# Fitting a minibinder to ribosome hibernation promoting factor

A methionine sits on one strand of ribosome hibernation promoting factor, offering a flexible, greasy side chain on a surface dotted with charges. That surface was the site for an 81-residue minibinder.

Target sequence: MKVNVQAPNFTAKEELLLFVKKRLSKLEQFYDKIVFADVFLKVQKTSEKENKIVEVLLSVPGGDIMVKKEAKTFEAAVDEASRALERQLKKRKQKEKSYL

Starting binder: GARELFDEFDRYMDRVAERYPGAEQVQRYIRLSRAALRQALNGQAIDGDPDEKVVVSEAQFAAMIADARRSLEAFMRQADQ

Folding the sequences together gives this model.
């Protein structure tokens, strides 16, 4: 699975980019038809502690899946997004089995 | 209503895509923004299970568009450099 990581308003450290790619690549274990993941890392320009935003677009057969999570760190937001996508992929797989 | 707001922003995103055909980050963010806004129009939660129904007010939908526009414009500025 191809994972693209972008940050519109800051330069992400290489360690963060590797963590994001590794964490999201595990989603293939739950659904092997994923085409790609587009990840956007954003920081809200506020003093809030939970100001790290992760947006993920997952390309799968039958349509795209989008999640957005906010957390104190990008790593926590990515983990939350990955868990949400896992739930959605399991539901997508279940719907595929029950057509007709 | 929210559908009219989406249609207006969707046309704007089409114009941006035409002006930045080689800007991969712009194109990718437009694709994400469309998916997010369509989920909200369909009553699907953006921060949770898309099968879970959520009612988004017109004001909340406008705020989602404003946020998407700000991020899209940041990618456009990078592409202009």
């Amino acid at each position: 699975m191809k994972v693209n990581v972008q940050a519109p308003n800051f330069t992400a450290k290489e360690e963060l980019l590797l963590f994001v790619k590794k964490r999201l690549s595990k989603l293939e274990q739950f659904y092997d038809k994923i085409v790609f993941a587009d990840v956007f890392l954003k920081v809200q320009k506020t003093s809030e502690k939970e100001n790290k935003i992760v947006e993920v677009l997952l390309s799968v057969p039958g349509g795209d899946i989008m999640v957005k999570k906010e957390a104190k760190t990008f790593e926590a937001a990515v983990d939350e997004a990955s868990r949400a996508l896992e739930r959605q992929l399991k539901k997508r797989k279940q719907k595929e089995k029950s057509y007709l | 209503g929210a559908r009219e707001l989406f249609d207006e922003f969707d046309r704007y995103m089409d114009r941006v895509a035409e002006r930045y055909p080689g800007a991969e980050q712009v194109q990718r963010y437009i694709r994400l923004s469309r998916a997010a806004l369509r989920q909200a129009l369909n009553g699907q939660a953006i921060d949770g299970d898309p099968d879970e129904k959520v009612v988004v007010s017109e004001a909340q939908f406008a705020a989602m568009i404003a946020d998407a526009r700000r991020s899209l414009e940041a990618f456009m500025r990078q592409a202009d450099q």

The binder's second helix lay across the target's strands, touching M66, L57 and F40. A binder loop reached toward target Q88 and K91, and the third helix met target P8 and K42.

All structures and binding effects here are a model's presumably reasonable guesses, not measurements. Each trial was compared with the reference, the best design up to that point.

## Trial 1: A35V

Once A35V was introduced, the design was predicted to bind more tightly. The alanine, on helix 2, had only grazed target L57, D64 and M66. Valine settled against L57 and M66, so its extra methyl groups probably filled space over this hydrophobic patch. A35V was kept.

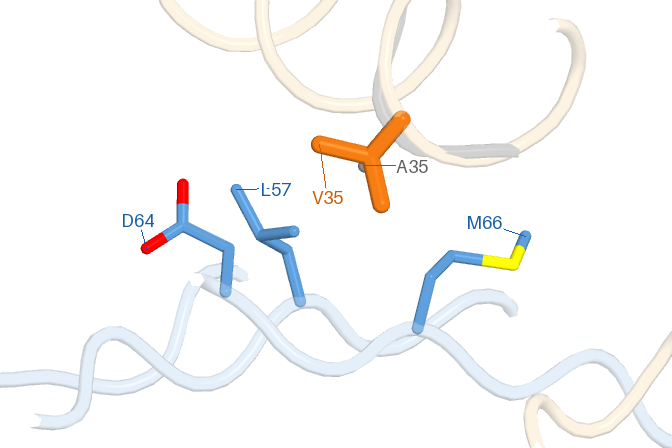
A35V beside target L57, D64 and M66, with the old side chain gray, the new one orange and target residues blue. The close-ups each come from a single predicted structure, whose polar contacts are dashed; some don't hold up in repeat predictions, and the text doesn't count them.

## Trial 2: A74L

In the model, A74L seemed to hurt binding. On helix 3, leucine retained alanine's contact with target P8 and added N9, while binder F75 and Q78 lost touch with target A7. Those changes alone did not establish a cause. Alanine stayed.

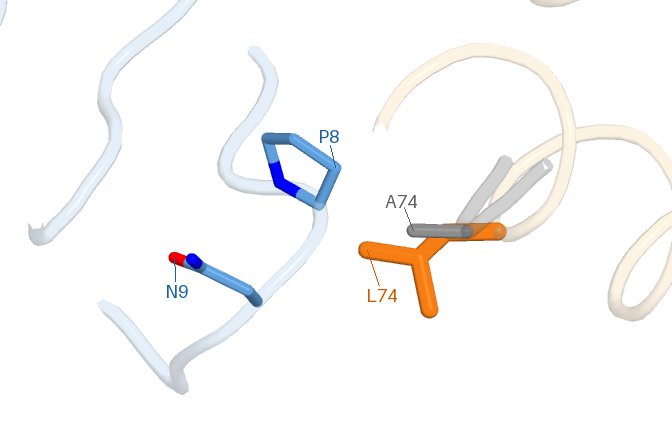
A74L with target P8 and N9.

## Trial 3: D49N

For D49N, the predicted outcome was no change in affinity. Neutralizing this loop aspartate removed its salt bridge to target K91, suggesting that the pair contributed little. The reference stood.

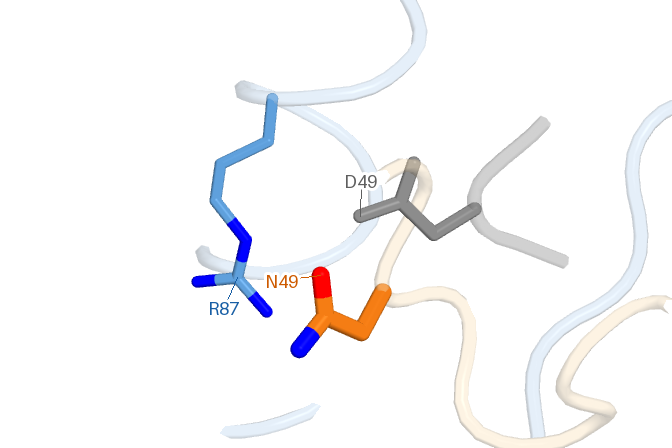
D49N near target R87, with the old binder laid onto the new pose.

## Trial 4: D47N and D49N

The D47N/D49N mutant was expected to bind much as the reference did. The loop gave up salt bridges to target K69 and K91, and residue 47 switched its backbone hydrogen bond from target Q88 to K69. Neither charge appeared essential, and the variant was set aside.

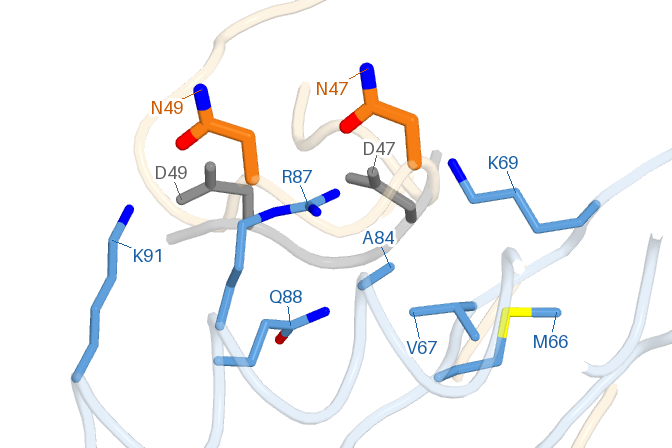
D47N and D49N with target residues including K69, Q88 and K91.

## Trial 5: D47N and F75L

With D47N and F75L made together, predicted binding stayed put. Residue 47 again lost its bridge to target K69. On helix 3, leucine preserved phenylalanine's packing against target Q6, P8 and F40, though not A7, so a smaller hydrophobic group apparently sufficed. Neither mutation was kept.

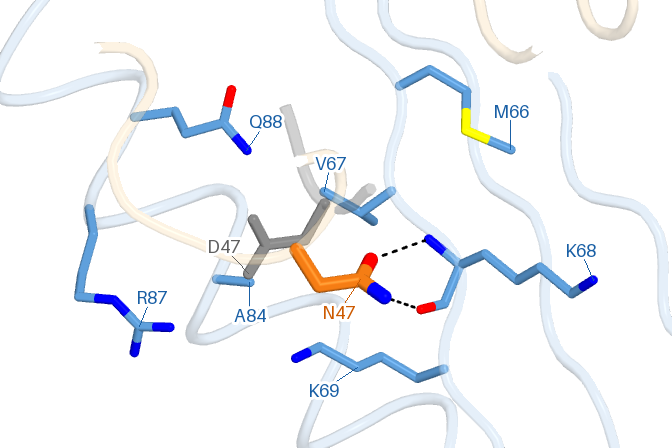
D47N with target residues including K68, K69 and Q88.

## Trial 6: Q25E

Once Q25E was in place, modelled binding was neither tighter nor weaker. Both side chains leaned from helix 2 onto target Q6, as their similar shapes would suggest. Glutamine remained.

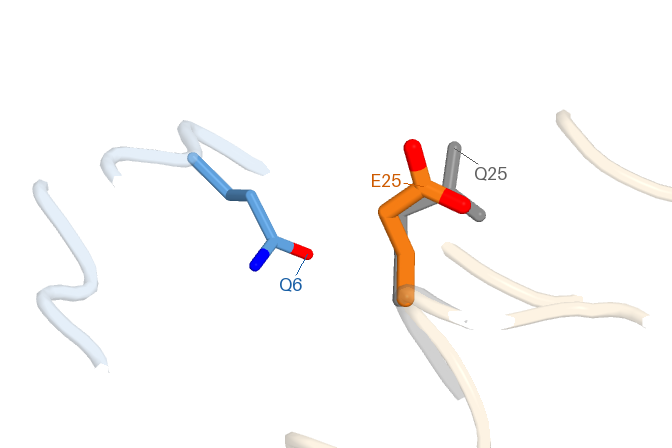
Q25E beside target Q6.

## Trial 7: D51H

D51H looked binding-neutral in the prediction. The loop aspartate had paired with target K91, whereas histidine found no lasting partner. Water may have compensated, as it often does for exposed charges. The reference was unchanged.

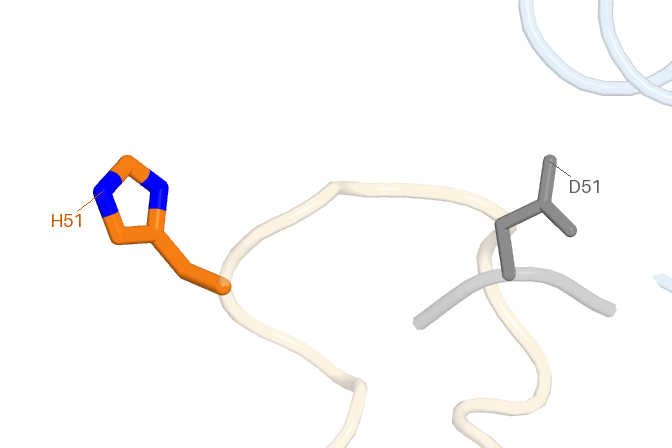
D51H with the old binder overlaid on the new pose and no target residue close enough to draw.

## Trial 8: A40V

The A40V mutant was predicted to bind more avidly than the reference. Neither residue at this helix 2 position made steady contact with the target, but binder I46 gained packing against target M66, and binder P50 against target Q88. Valine may have helped indirectly by positioning the loop. A40V joined the reference.

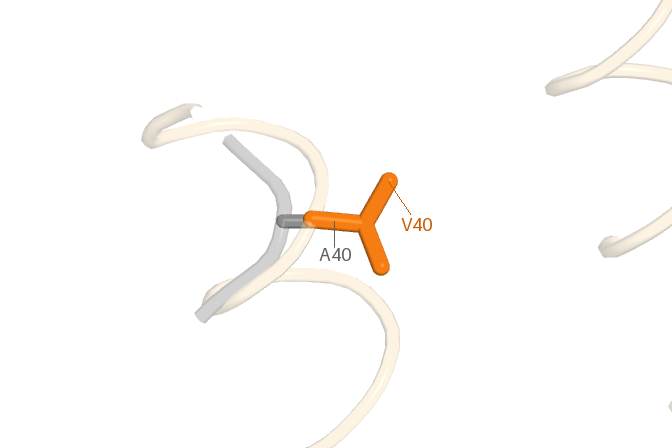
A40V, with no target residue near enough to show.

## Trial 9: A74H

When A74H was made, computed binding held level. Histidine retained the contact with target P8 and hydrogen-bonded to its backbone. Binder F75 lost target A7, and binder Q78 lost both its bonds to the target backbone. Since the A7 contacts also vanished with leucine, their loss alone could not explain that earlier setback; histidine's new bond perhaps compensated here. Alanine was retained.

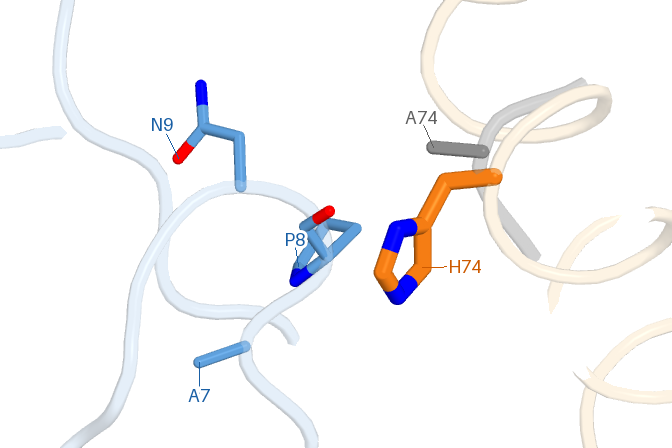
A74H alongside target A7, P8 and N9.

## Trial 10: A36M and D49N

Once A36M and D49N were introduced, the design became a tighter binder in the model. On helix 2, methionine took over alanine's contact with target M66, while binder L32 lost its own. In the loop, N49 gave up the bridge to target K91 and only brushed R87.

D49N alone had been neutral in an earlier reference, which pointed toward the long, pliable methionine fitting against target M66, although A36M was never tried alone. Both were carried forward.

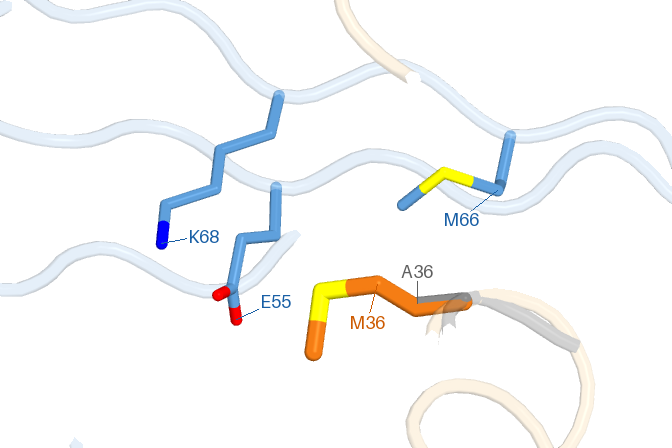
A36M with target E55, M66 and K68.

## Trial 11: S71D

S71D seemed to make no difference to predicted binding. On helix 3, aspartate replaced serine's hydrogen bond to target K42 with a salt bridge and also bonded to target N9. However, binder D67 lost its K42 bridge and binder Y29 its bond to target E55, so gains and losses plausibly cancelled. Serine stayed.

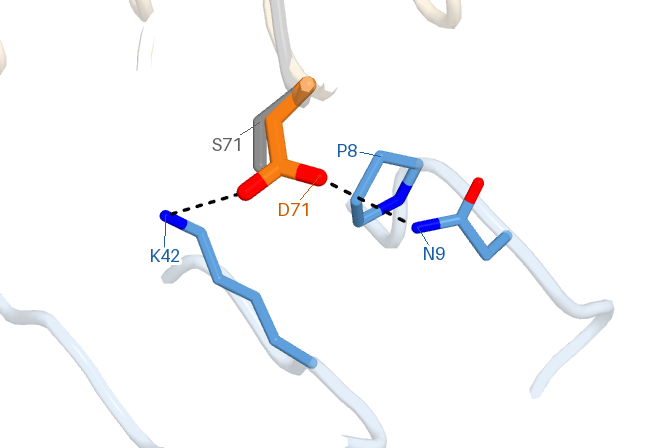
S71D among target P8, N9 and K42.

## Trial 12: P50Y

For P50Y, the computed outcome was essentially unchanged affinity. The loop proline had rested on target Q88. Tyrosine did too, adding packing against target I65 and a hydrogen bond to the target backbone at M66. The contacts did not explain why this brought no gain. Proline remained.

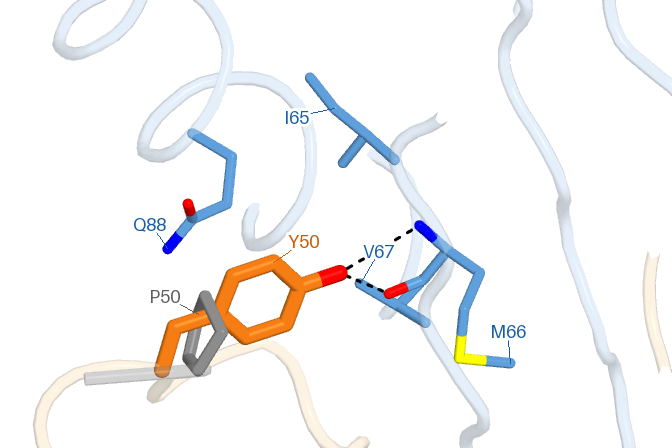
P50Y with target I65, M66, V67 and Q88.

## Trial 13: D67E

The D67E mutant was expected to match the reference in affinity. The longer acid on helix 3 still bridged to target K42 and still lay near the negative target E55, probably preserving the balance of attraction and repulsion. It was not adopted.

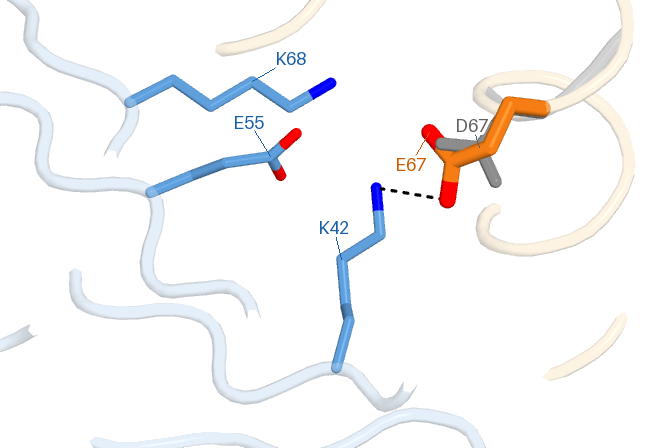
D67E near target K42, E55 and K68.

## Trial 14: R28L and D67V

With R28L and D67V made together, predicted binding fell sharply. On helix 2, R28 had lain against target N4 and D38, forming a salt bridge with the latter, while binder D67 had paired with target K42. Hydrophobic replacements could supply neither bridge, a plausible cause. However, the model could not place this mutant reliably, and neither mutation could be singled out. Both were dropped.

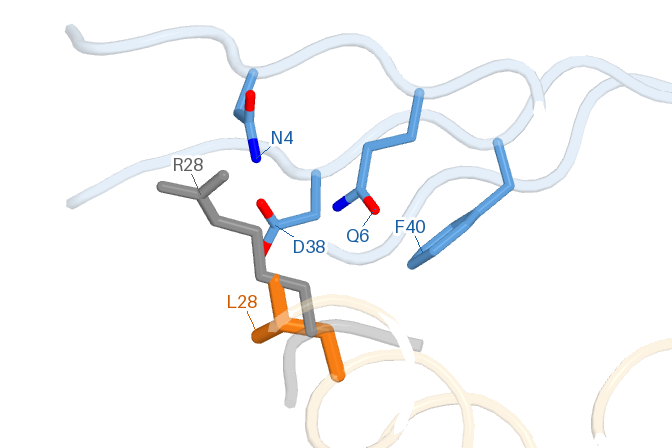
R28L with target N4, Q6, D38 and F40.

## Trial 15: A62E

Once A62E was introduced, the binder was predicted to be neither stronger nor weaker. This helix 3 position had no stable target contact before or after, so the new charge presumably had little to act on. The reference stood.

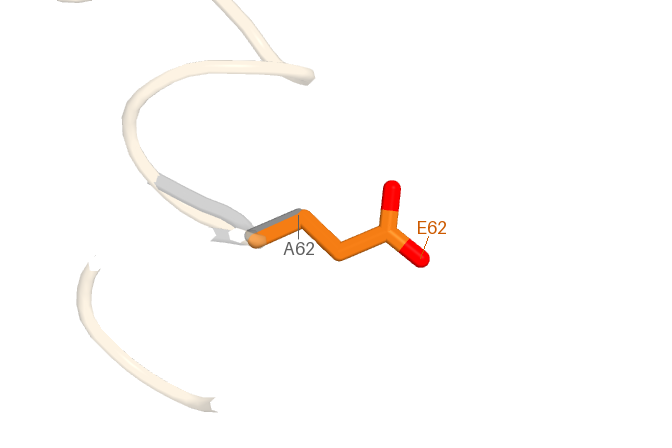
A62E, with no target residue within drawing range.

## Trial 16: D51A

D51A appeared neutral for modelled binding. Alanine erased the loop's salt bridge to target K91, as histidine had, reinforcing the inference that it was dispensable. The mutation was not kept.

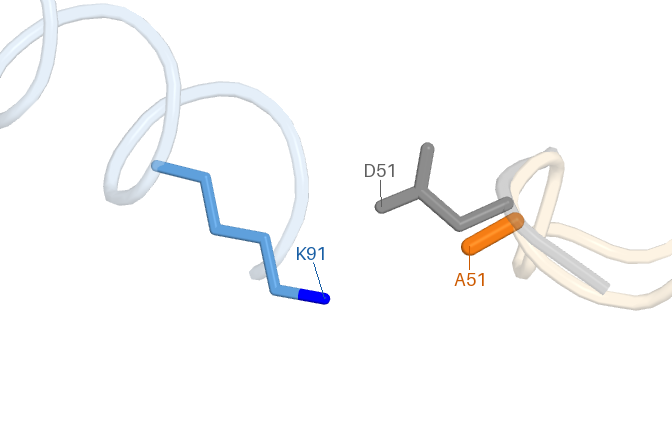
D51A with target K91.

## Trial 17: E24S and G48I

For E24S with G48I, the predicted outcome was a loss of affinity. E24, on helix 2, had merely skimmed target Q6, whereas the loop's G48 had made backbone hydrogen bonds to target R87 and Q88. Neither replacement held a steady contact, and binder I46 lost its packing on target M66 and its backbone bond to target K68.

Glycine permits turns that branched isoleucine resists, so a distorted loop was plausible, though the two mutations were not separated. Both were discarded.

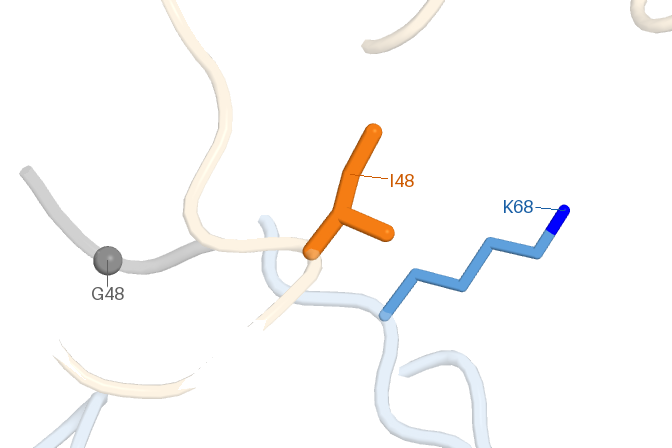
G48I near target K68, with the old binder superimposed on the new pose.

## Trial 18: D47N

The D47N mutant was predicted to bind about as well as the reference. Both loop residues bonded to target K69 through their backbone, an interaction that needs no side-chain charge. Aspartate stayed.

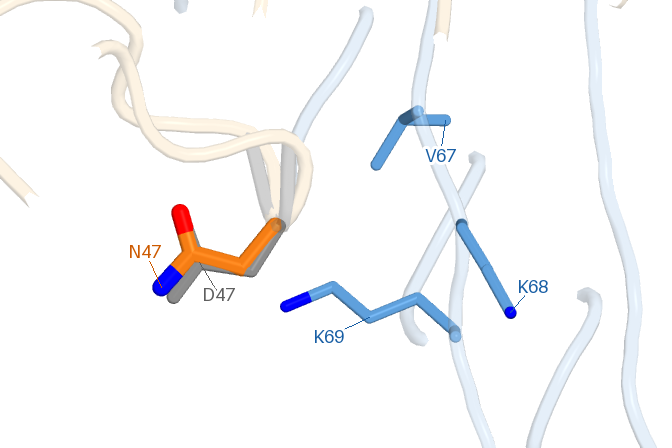
D47N beside target V67, K68 and K69.

## Trial 19: R31H

When R31H was made, computed binding held steady. On helix 2, histidine kept arginine's packing against target L57, lost target F36, and replaced the salt bridge to target D64 with a hydrogen bond. That polar link may have been enough. Arginine was retained.

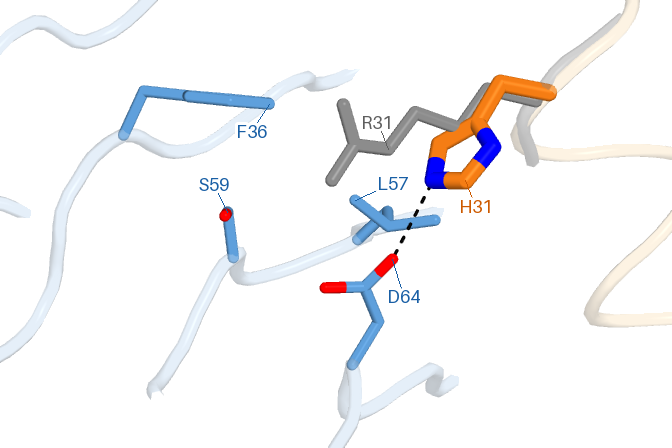
R31H with target F36, L57, S59 and D64.

## The best design

The best design carried A35V, A36M, A40V and D49N, and its predicted binding was far better than the starting binder's.

Final binder: GARELFDEFDRYMDRVAERYPGAEQVQRYIRLSRVMLRQVLNGQAIDGNPDEKVVVSEAQFAAMIADARRSLEAFMRQADQ

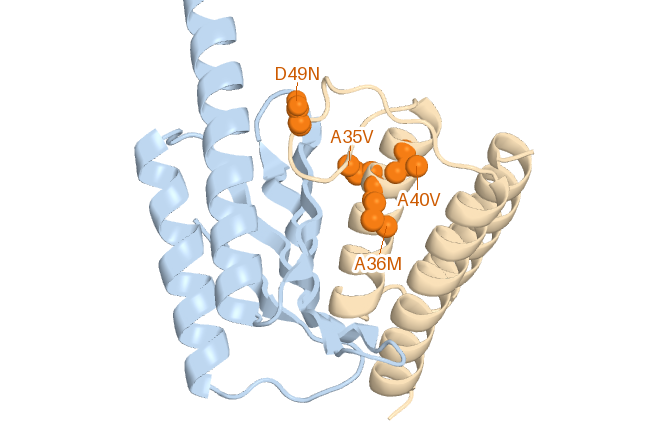
The final complex, with the target pale blue, the binder pale orange and side chains that differ from the start as orange spheres.

## What this target wants

The predictions favor hydrophobic coverage of target F40, L57 and M66. Binder Y29, L32, V35 and M36 supplied it from helix 2, with F75 joining from helix 3, where leucine also appeared acceptable. Valine was preferred to alanine at binder position 35, and also at 40, which made no steady target contact.

Around that core, they favor keeping the positive binder R28 opposite target D38 and an acid at binder position 67 opposite target K42, although these charges were only removed together. Binder position 31 accepted arginine or histidine as a partner for target D64.

In the binder's loop, they appear to favor shape over charge: I46 pairing with the backbone of target K68, and glycine at 48 bonding to target R87 and Q88. The acids at binder positions 47, 49 and 51 were individually expendable.

The changes to avoid, by these predictions, are leucine at binder position 74, E24S combined with G48I and, above all, R28L combined with D67V.